Client: The target is a bacterial antitoxin: MDTITYTAARASLADTMDRVVNDHEPVIITRSREQSVVMVSLDDYKAMEETAYLLRSPKSAQRLLRSIAQLESGGGQVRDLTE

The starting design is an 83-residue minibinder: SEKEEIERLRYLISQVLKEMEEILKELEKYGAPKTILKLVKYIINKGKERIKSDDAGTLSSVLSALRELREIFREYLEQLKAR

Predicted complex (target, then binder):
Amino acid sequence: MDTITYTAARASLADTMDRVVNDHEPVIITRSREQSVVMVSLDDYKAMEETAYLLRSPKSAQRLLRSIAQLESGGGQVRDLTE
Amino acid sequence: SEKEEIERLRYLISQVLKEMEEILKELEKYGAPKTILKLVKYIINKGKERIKSDDAGTLSSVLSALRELREIFREYLEQLKAR
């Protein structure tokens, strides 16, 4: 993730936005000391929000992740065979 | 018989996968992010892979997982529609 100054971003805002959108790489923009923001594409921001929604509570996260793990490799213990 | 149980489980899994395909179409229609769409596609493809098992315990586990995942993404779809 790149960090650029406010001055650099201001000078080439459209090119910075194109890079962020096309490369799917957020950019940190700093003005001074502790004044920093992150520029992200709208699509990437929405994806982060919807992922956060699915995992919004420990219960929701457990449901989703447990079910996926079970689908990937879950299996019952093989029962003893009878004739 | 175990063969009949395997055939029944495959039928049930097949029906859940069909419902998941419909949920995927609705998610696309209502603008779910590409990352979420890829996750649902992955789930469907994994189910299509695991349905081929000859082990009833495995098929039962797969069915249970897919039913939970179906409900999770139905709930998410309802939230998307409400926006």

Consultant: Every structure and binding outcome here is computed rather than measured.

Client: Does the S61K/Q79V/R83K candidate gain or lose affinity compared with the starting design?

Consultant: It is predicted to lose affinity. Originally, binder Ser61 hydrogen-bonds to target Gln70, binder Gln79 rests against target Tyr53, and binder Arg83 forms a salt bridge with target Glu50. The candidate cannot be placed reliably on the target, and no single replacement can be blamed.

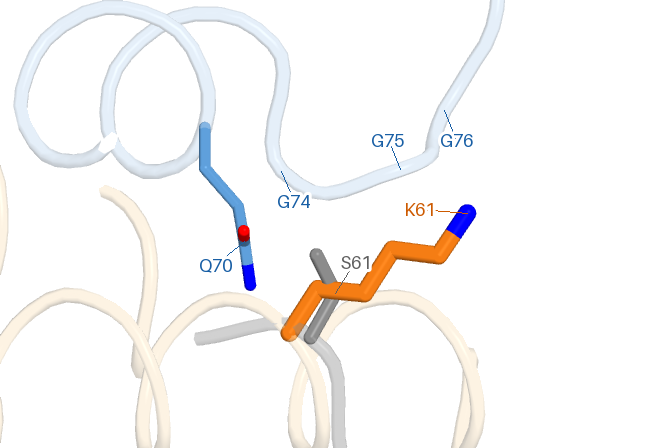
S61K is shown near target Gln70 and Gly74, with the old side chain gray, the new one orange and target residues blue. Throughout, dashed lines are the polar contacts of just the one model drawn; the text follows the consensus of the predictions, so the two can differ.

Client: Gain, loss or no change from Y42K/E68D/I72Y?

Consultant: A predicted loss. The binder's Tyr42 originally hydrogen-bonds to target Glu72, its Glu68 pairs with target Arg63, and its Ile72 lies against target Arg63 and Leu64. A shorter acid or bulkier ring might fit poorly there, but the new arrangement is too uncertain to tell.

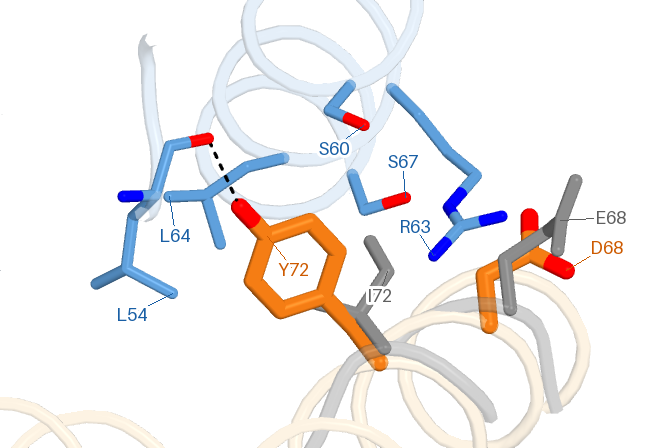
I72Y and E68D are shown with target Arg63, Leu64 and Ser67.

Client: Is K41E/R50Q/A56P beneficial, detrimental or neutral?

Consultant: Neutral, as modelled. Binder positions 41 and 56 make no lasting target contact. In binder helix 2, Gln50 keeps arginine's hydrogen bonds to the target backbone at Leu71 and Glu72 but loses Gly74, while binder Ser61 gains a bond to target Gly75. The starting design stays.

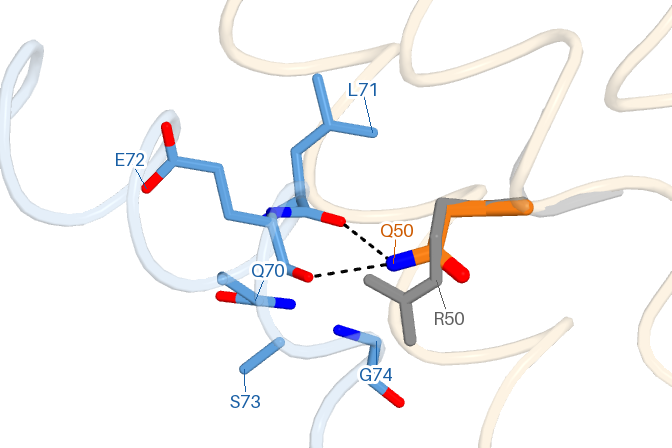
R50Q is shown with target Leu71, Glu72 and Gly74.

Client: Is binding up, down or flat after S61Q?

Consultant: Down, in the prediction. This binder helix 3 position keeps its backbone hydrogen bond to target Gln70 but loses the side-chain one, and binder Arg50 loses its bond to target Leu71. Serine's short reach seems to suit this spot, which would also fit the earlier lysine result.

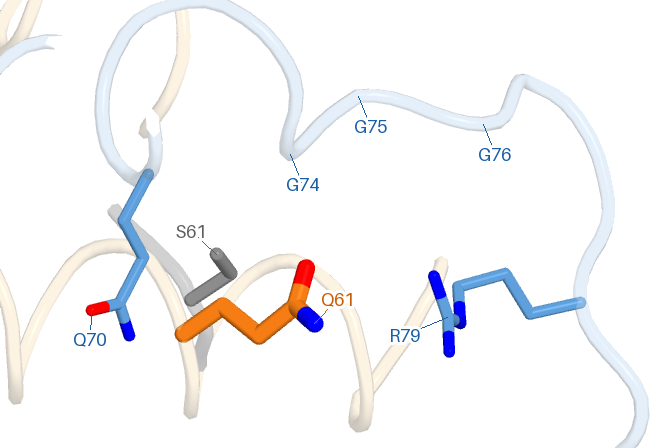
S61Q is shown with target Gln70, Gly74 and Gly75.

Client: How would you characterise the impact of E71Q/I72K/E75I on the bound state?

Consultant: The modelled bound state is greatly destabilised. Binder Glu71 only grazes target Arg63, but binder Glu75 forms a salt bridge with it. Removing both acids while putting lysine at binder position 72 plausibly makes this patch unwelcoming to arginine, though no dependable structure emerges.

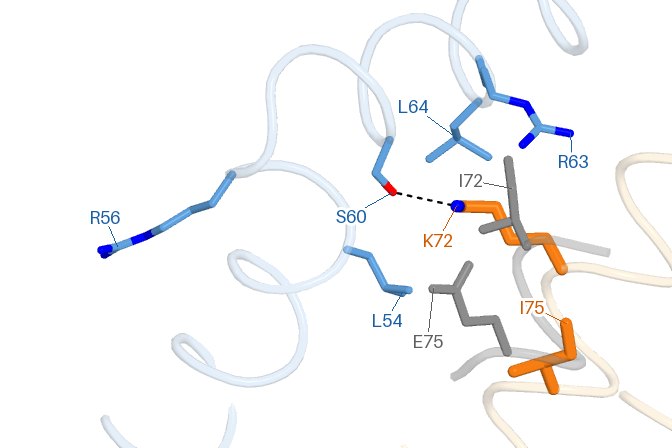
I72K and E75I are shown with target Arg56, Arg63 and Leu64.

Client: Is F73K/Y76F/Q79M an improvement over the best design so far?

Consultant: No, it is a predicted step backward. Binder Phe73, Tyr76 and Gln79 together cover target Glu50, Tyr53, Leu54 and Leu64. Putting a charge where Phe73 meets the leucines could be costly, but the candidate's placement is uncertain and the replacements cannot be judged separately.

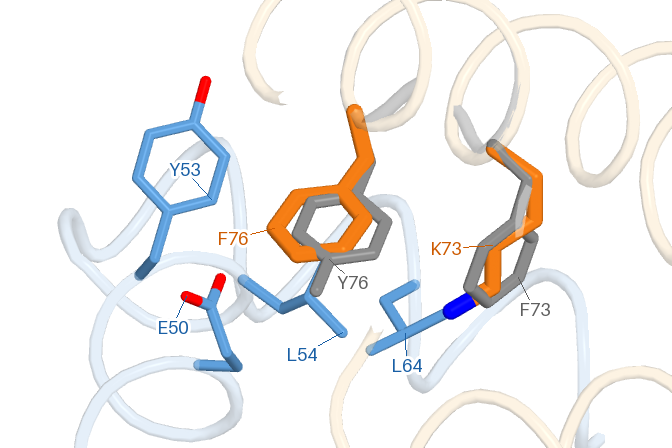
Y76F and F73K are overlaid on the earlier design's pose, beside target Glu50, Tyr53, Leu54 and Leu64.

Client: Does P33S/K46V/Q79V gain or lose affinity?

Consultant: It gains predicted affinity and becomes the best design so far. In the binder loop, Pro33 simply rests against target Ala47 and Glu50, whereas Ser33 hydrogen-bonds to Glu50 through both backbone and side chain. The backbones of binder Gly31 and Lys34 also gain bonds to target Lys46 and Asp43, respectively. Binder Val46 still touches target Leu71, and binder Val79 target Tyr53. The improvement comes despite some losses, including binder Arg83's salt bridge.

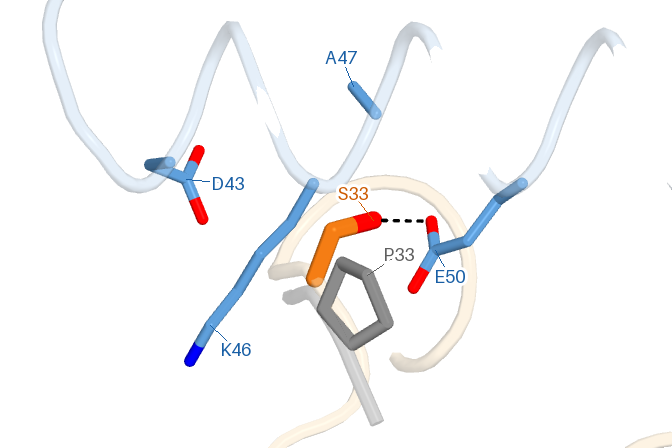
P33S is shown with target Asp43, Lys46, Ala47 and Glu50.

Client: Gain, loss or no change from E7A/R10K/S33P?

Consultant: A computed loss. The binder loop's hydrogen bonds to target Asp43, Lys46 and Glu50 disappear, although binder Arg83 regains its salt bridge. Binder positions 7 and 10 make no steady contact, so the likely cause is proline, which has neither a backbone NH nor a hydroxyl to donate a bond.

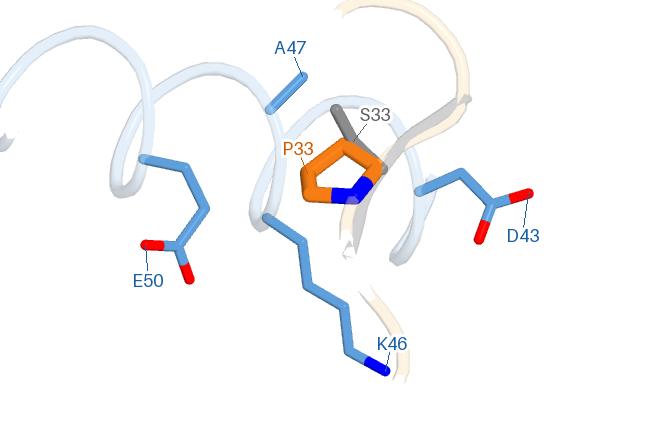
S33P is shown with target Asp43, Lys46, Ala47 and Glu50.

Client: Which label fits R50K: beneficial, detrimental or neutral?

Consultant: Neutral, by prediction, so arginine stays. Binder Lys50 keeps the hydrogen bond to target Glu72's backbone and leans against that residue, but drops the bond to target Leu71. A new bond from binder Thr58 to target Gly74 may compensate.

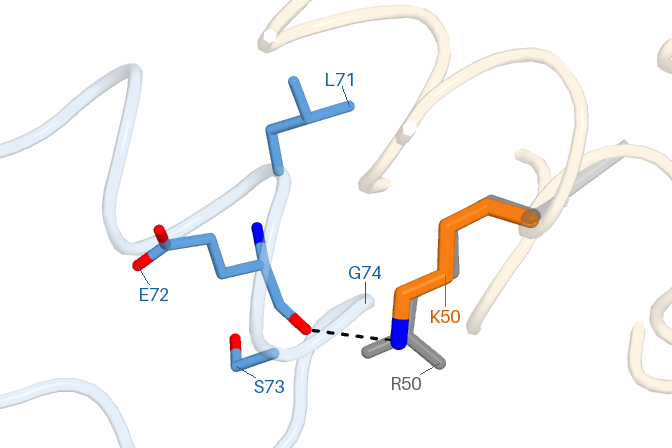
R50K is shown with target Leu71, Glu72 and Gly74.

Client: Up, down or flat after E68H/E71N/E75I?

Consultant: Predicted binding is far down. These helix 3 replacements remove the binder's acids around target Arg63, including the salt-bridging Glu68 and Glu75. There is no trustworthy new pose, but lost charge pairing is a reasonable explanation.

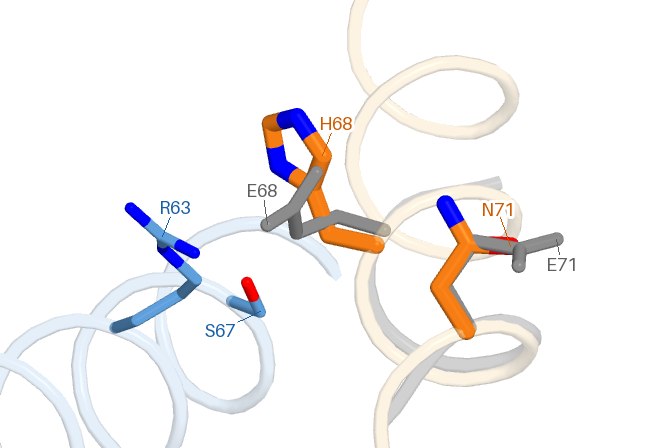
E68H and E71N are shown with target Arg63 and Ser67.

Client: What does Y76F do to the bound state?

Consultant: It stabilises the modelled complex and is carried forward. Binder Phe76 keeps the ring's contacts with target Glu50 and Tyr53 while giving up the hydrogen bond to Glu50. The contacts alone do not explain the gain; perhaps that bond fails to repay the cost of taking the hydroxyl out of water.

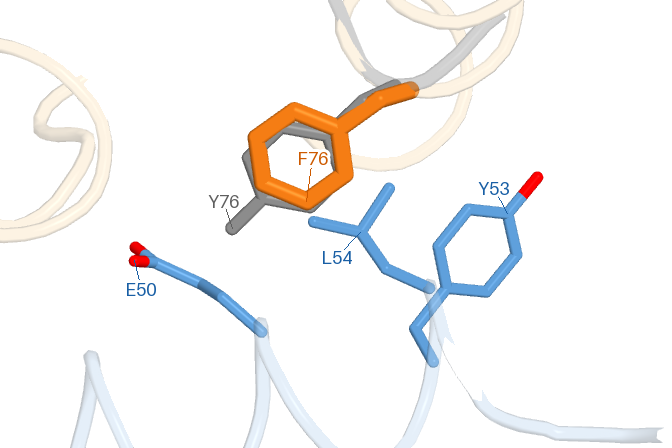
Y76F is shown with target Glu50, Tyr53 and Leu54.

Client: Does S64Y/E68Q/I72Y improve on the best design so far?

Consultant: No, it is a large predicted step backward. Binder position 64 only brushes target Gln70 either way. Binder Tyr72 adds hydrogen bonds to target Ser60 and contact with target Leu54, but binder Gln68 loses the salt bridge to target Arg63. That loss, or the ring's bulk, may outweigh the additions.

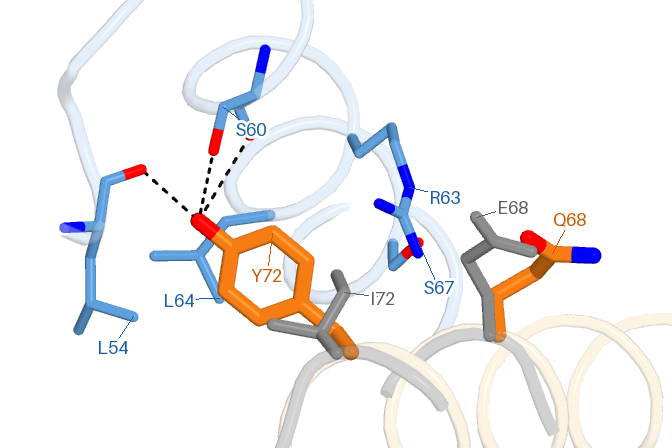
I72Y and E68Q are shown with target Leu54, Ser60 and Arg63.

Client: Does I36S/R50K/V79Y gain or lose affinity?

Consultant: It is predicted to gain, and all three replacements are kept. In binder helix 2, Ser36 hydrogen-bonds to target Glu50, where isoleucine merely touched it. Binder Tyr79 offers target Tyr53 a ring in place of valine, and binder Lys50 again engages target Glu72. Binder Phe73 and Leu80 gain contact with target Leu54 and Glu50, respectively, though binder Arg83 nears the like-charged target Lys46. Since R50K alone is neutral, the other replacements probably matter more, but neither is isolated.

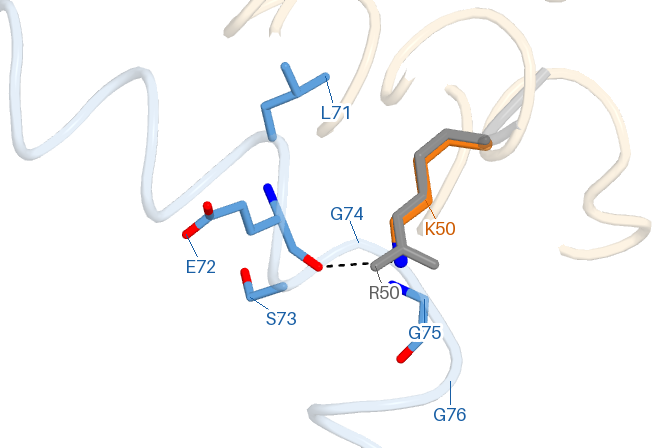
R50K is shown with target Leu71, Glu72 and Ser73.

Client: Gain, loss or no change from A32G/F76K/Y79R?

Consultant: A large computed loss. Binder Lys76 forms a salt bridge with target Glu50 but gives up phenylalanine's packing against target Tyr53 and Leu54. Binder Arg79 still touches target Tyr53 and adds a hydrogen bond. Binder position 32 remains marginal, while binder Lys34 loses its bond to target Asp43. The new polar bonds seem a poor exchange for nonpolar packing, though a more flexible loop could also contribute.

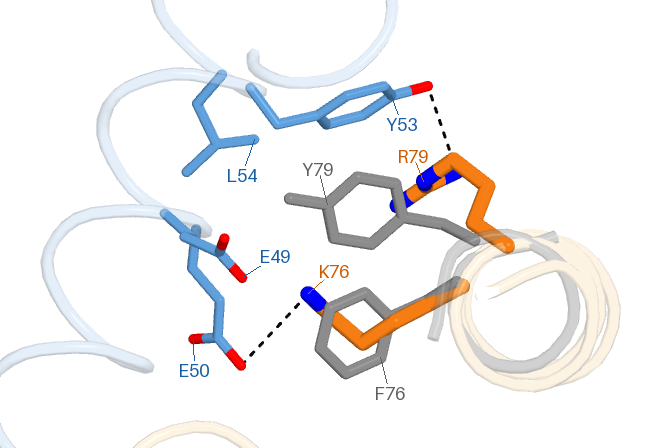
F76K and Y79R are shown with target Glu50, Tyr53 and Leu54.

Client: Is E68K/L69Q/E75D beneficial, detrimental or neutral?

Consultant: Strongly detrimental, as modelled. Target Arg63 loses its salt bridges, as binder Lys68 turns to target Gln70 and binder Asp75 to target Tyr53 and Arg56. Binder Gln69 hydrogen-bonds to target Ser67 but lacks leucine's contact with target Leu71. The new partners apparently cannot make up for the lost charge pairing and hydrophobic cover.

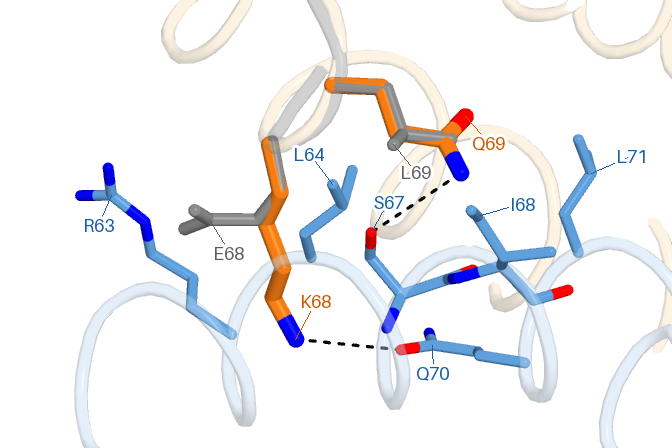
L69Q and E68K are shown with target Arg63, Ser67, Gln70 and Leu71.

Client: Up, down or flat after Y11K/K38N/D54E?

Consultant: Flat, in the prediction, and these are not kept. The positions lie in binder helix 1, helix 2 and a loop, and none holds a target contact before or after, which probably explains the tolerance.

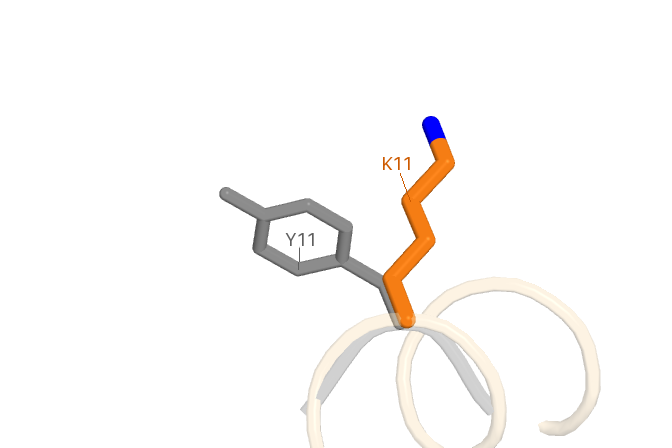
Y11K is shown with no target residue close enough to draw.

Client: How does F76Y affect the bound state?

Consultant: It greatly destabilises the predicted complex. Binder Tyr76 keeps the ring's packing and regains the hydrogen bond to target Glu50, and binder Tyr79 gains one to target Glu49. However, binder Lys34 loses its hold on target Asp43. With binder Ser33 and Ser36 already bonding to target Glu50, the extra hydroxyl may disturb the nearby loop's fit.

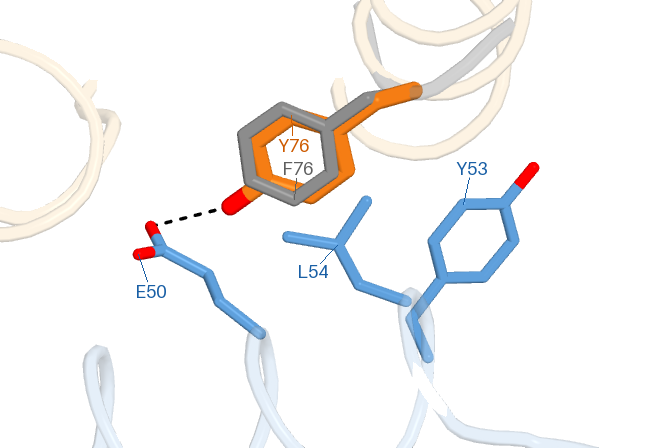
F76Y is shown with target Glu50, Tyr53 and Leu54.

Client: Which design is best overall?

Consultant: The one carrying P33S/I36S/K46V/R50K/Y76F/Q79Y. It is predicted to bind far better than the start, with a confidently modelled interface.

Its sequence is: SEKEEIERLRYLISQVLKEMEEILKELEKYGASKTSLKLVKYIINVGKEKIKSDDAGTLSSVLSALRELREIFREFLEYLKAR

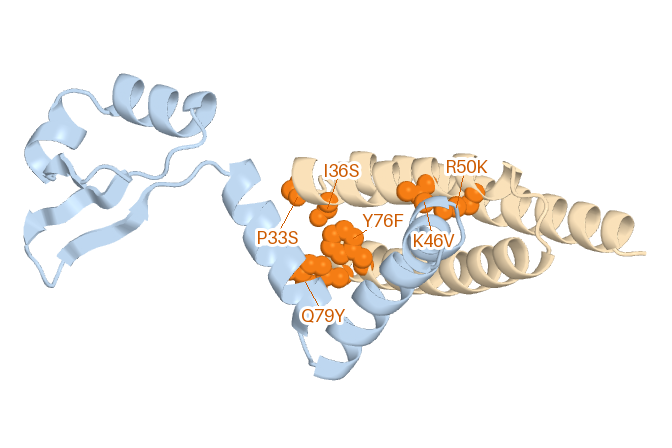
The final complex is shown with the target pale blue, the binder pale orange and side chains that differ from the start as orange spheres.

Client: What does this target want from a binder?

Consultant: The predictions favor a nonpolar face with well-placed polar partners around it. Binder Ile43, Val46, Ala65, Leu66 and Leu69 surround target Leu71, while binder Ile72, Phe73, Phe76 and Tyr79 cover target Tyr53, Leu54 and Leu64. Phenylalanine over tyrosine at binder position 76 is the clearest preference, supported by single replacements in both directions.

They also favor glutamates at binder positions 68 and 75 for target Arg63, and small hydrogen-bond donors at 33 and 36 for target Glu50, although that evidence comes from combined replacements. Binder position 61 prefers serine beside target Gln70, whereas binder position 50 accepts arginine, lysine or glutamine, each able to bond to the target backbone.

The predictions argue against proline at binder position 33, long side chains at 61, lysine at 72, 73 or 76, and removing the acids facing target Arg63. An added hydrogen bond or salt bridge should always be weighed against the packing and loop contacts lost along with it.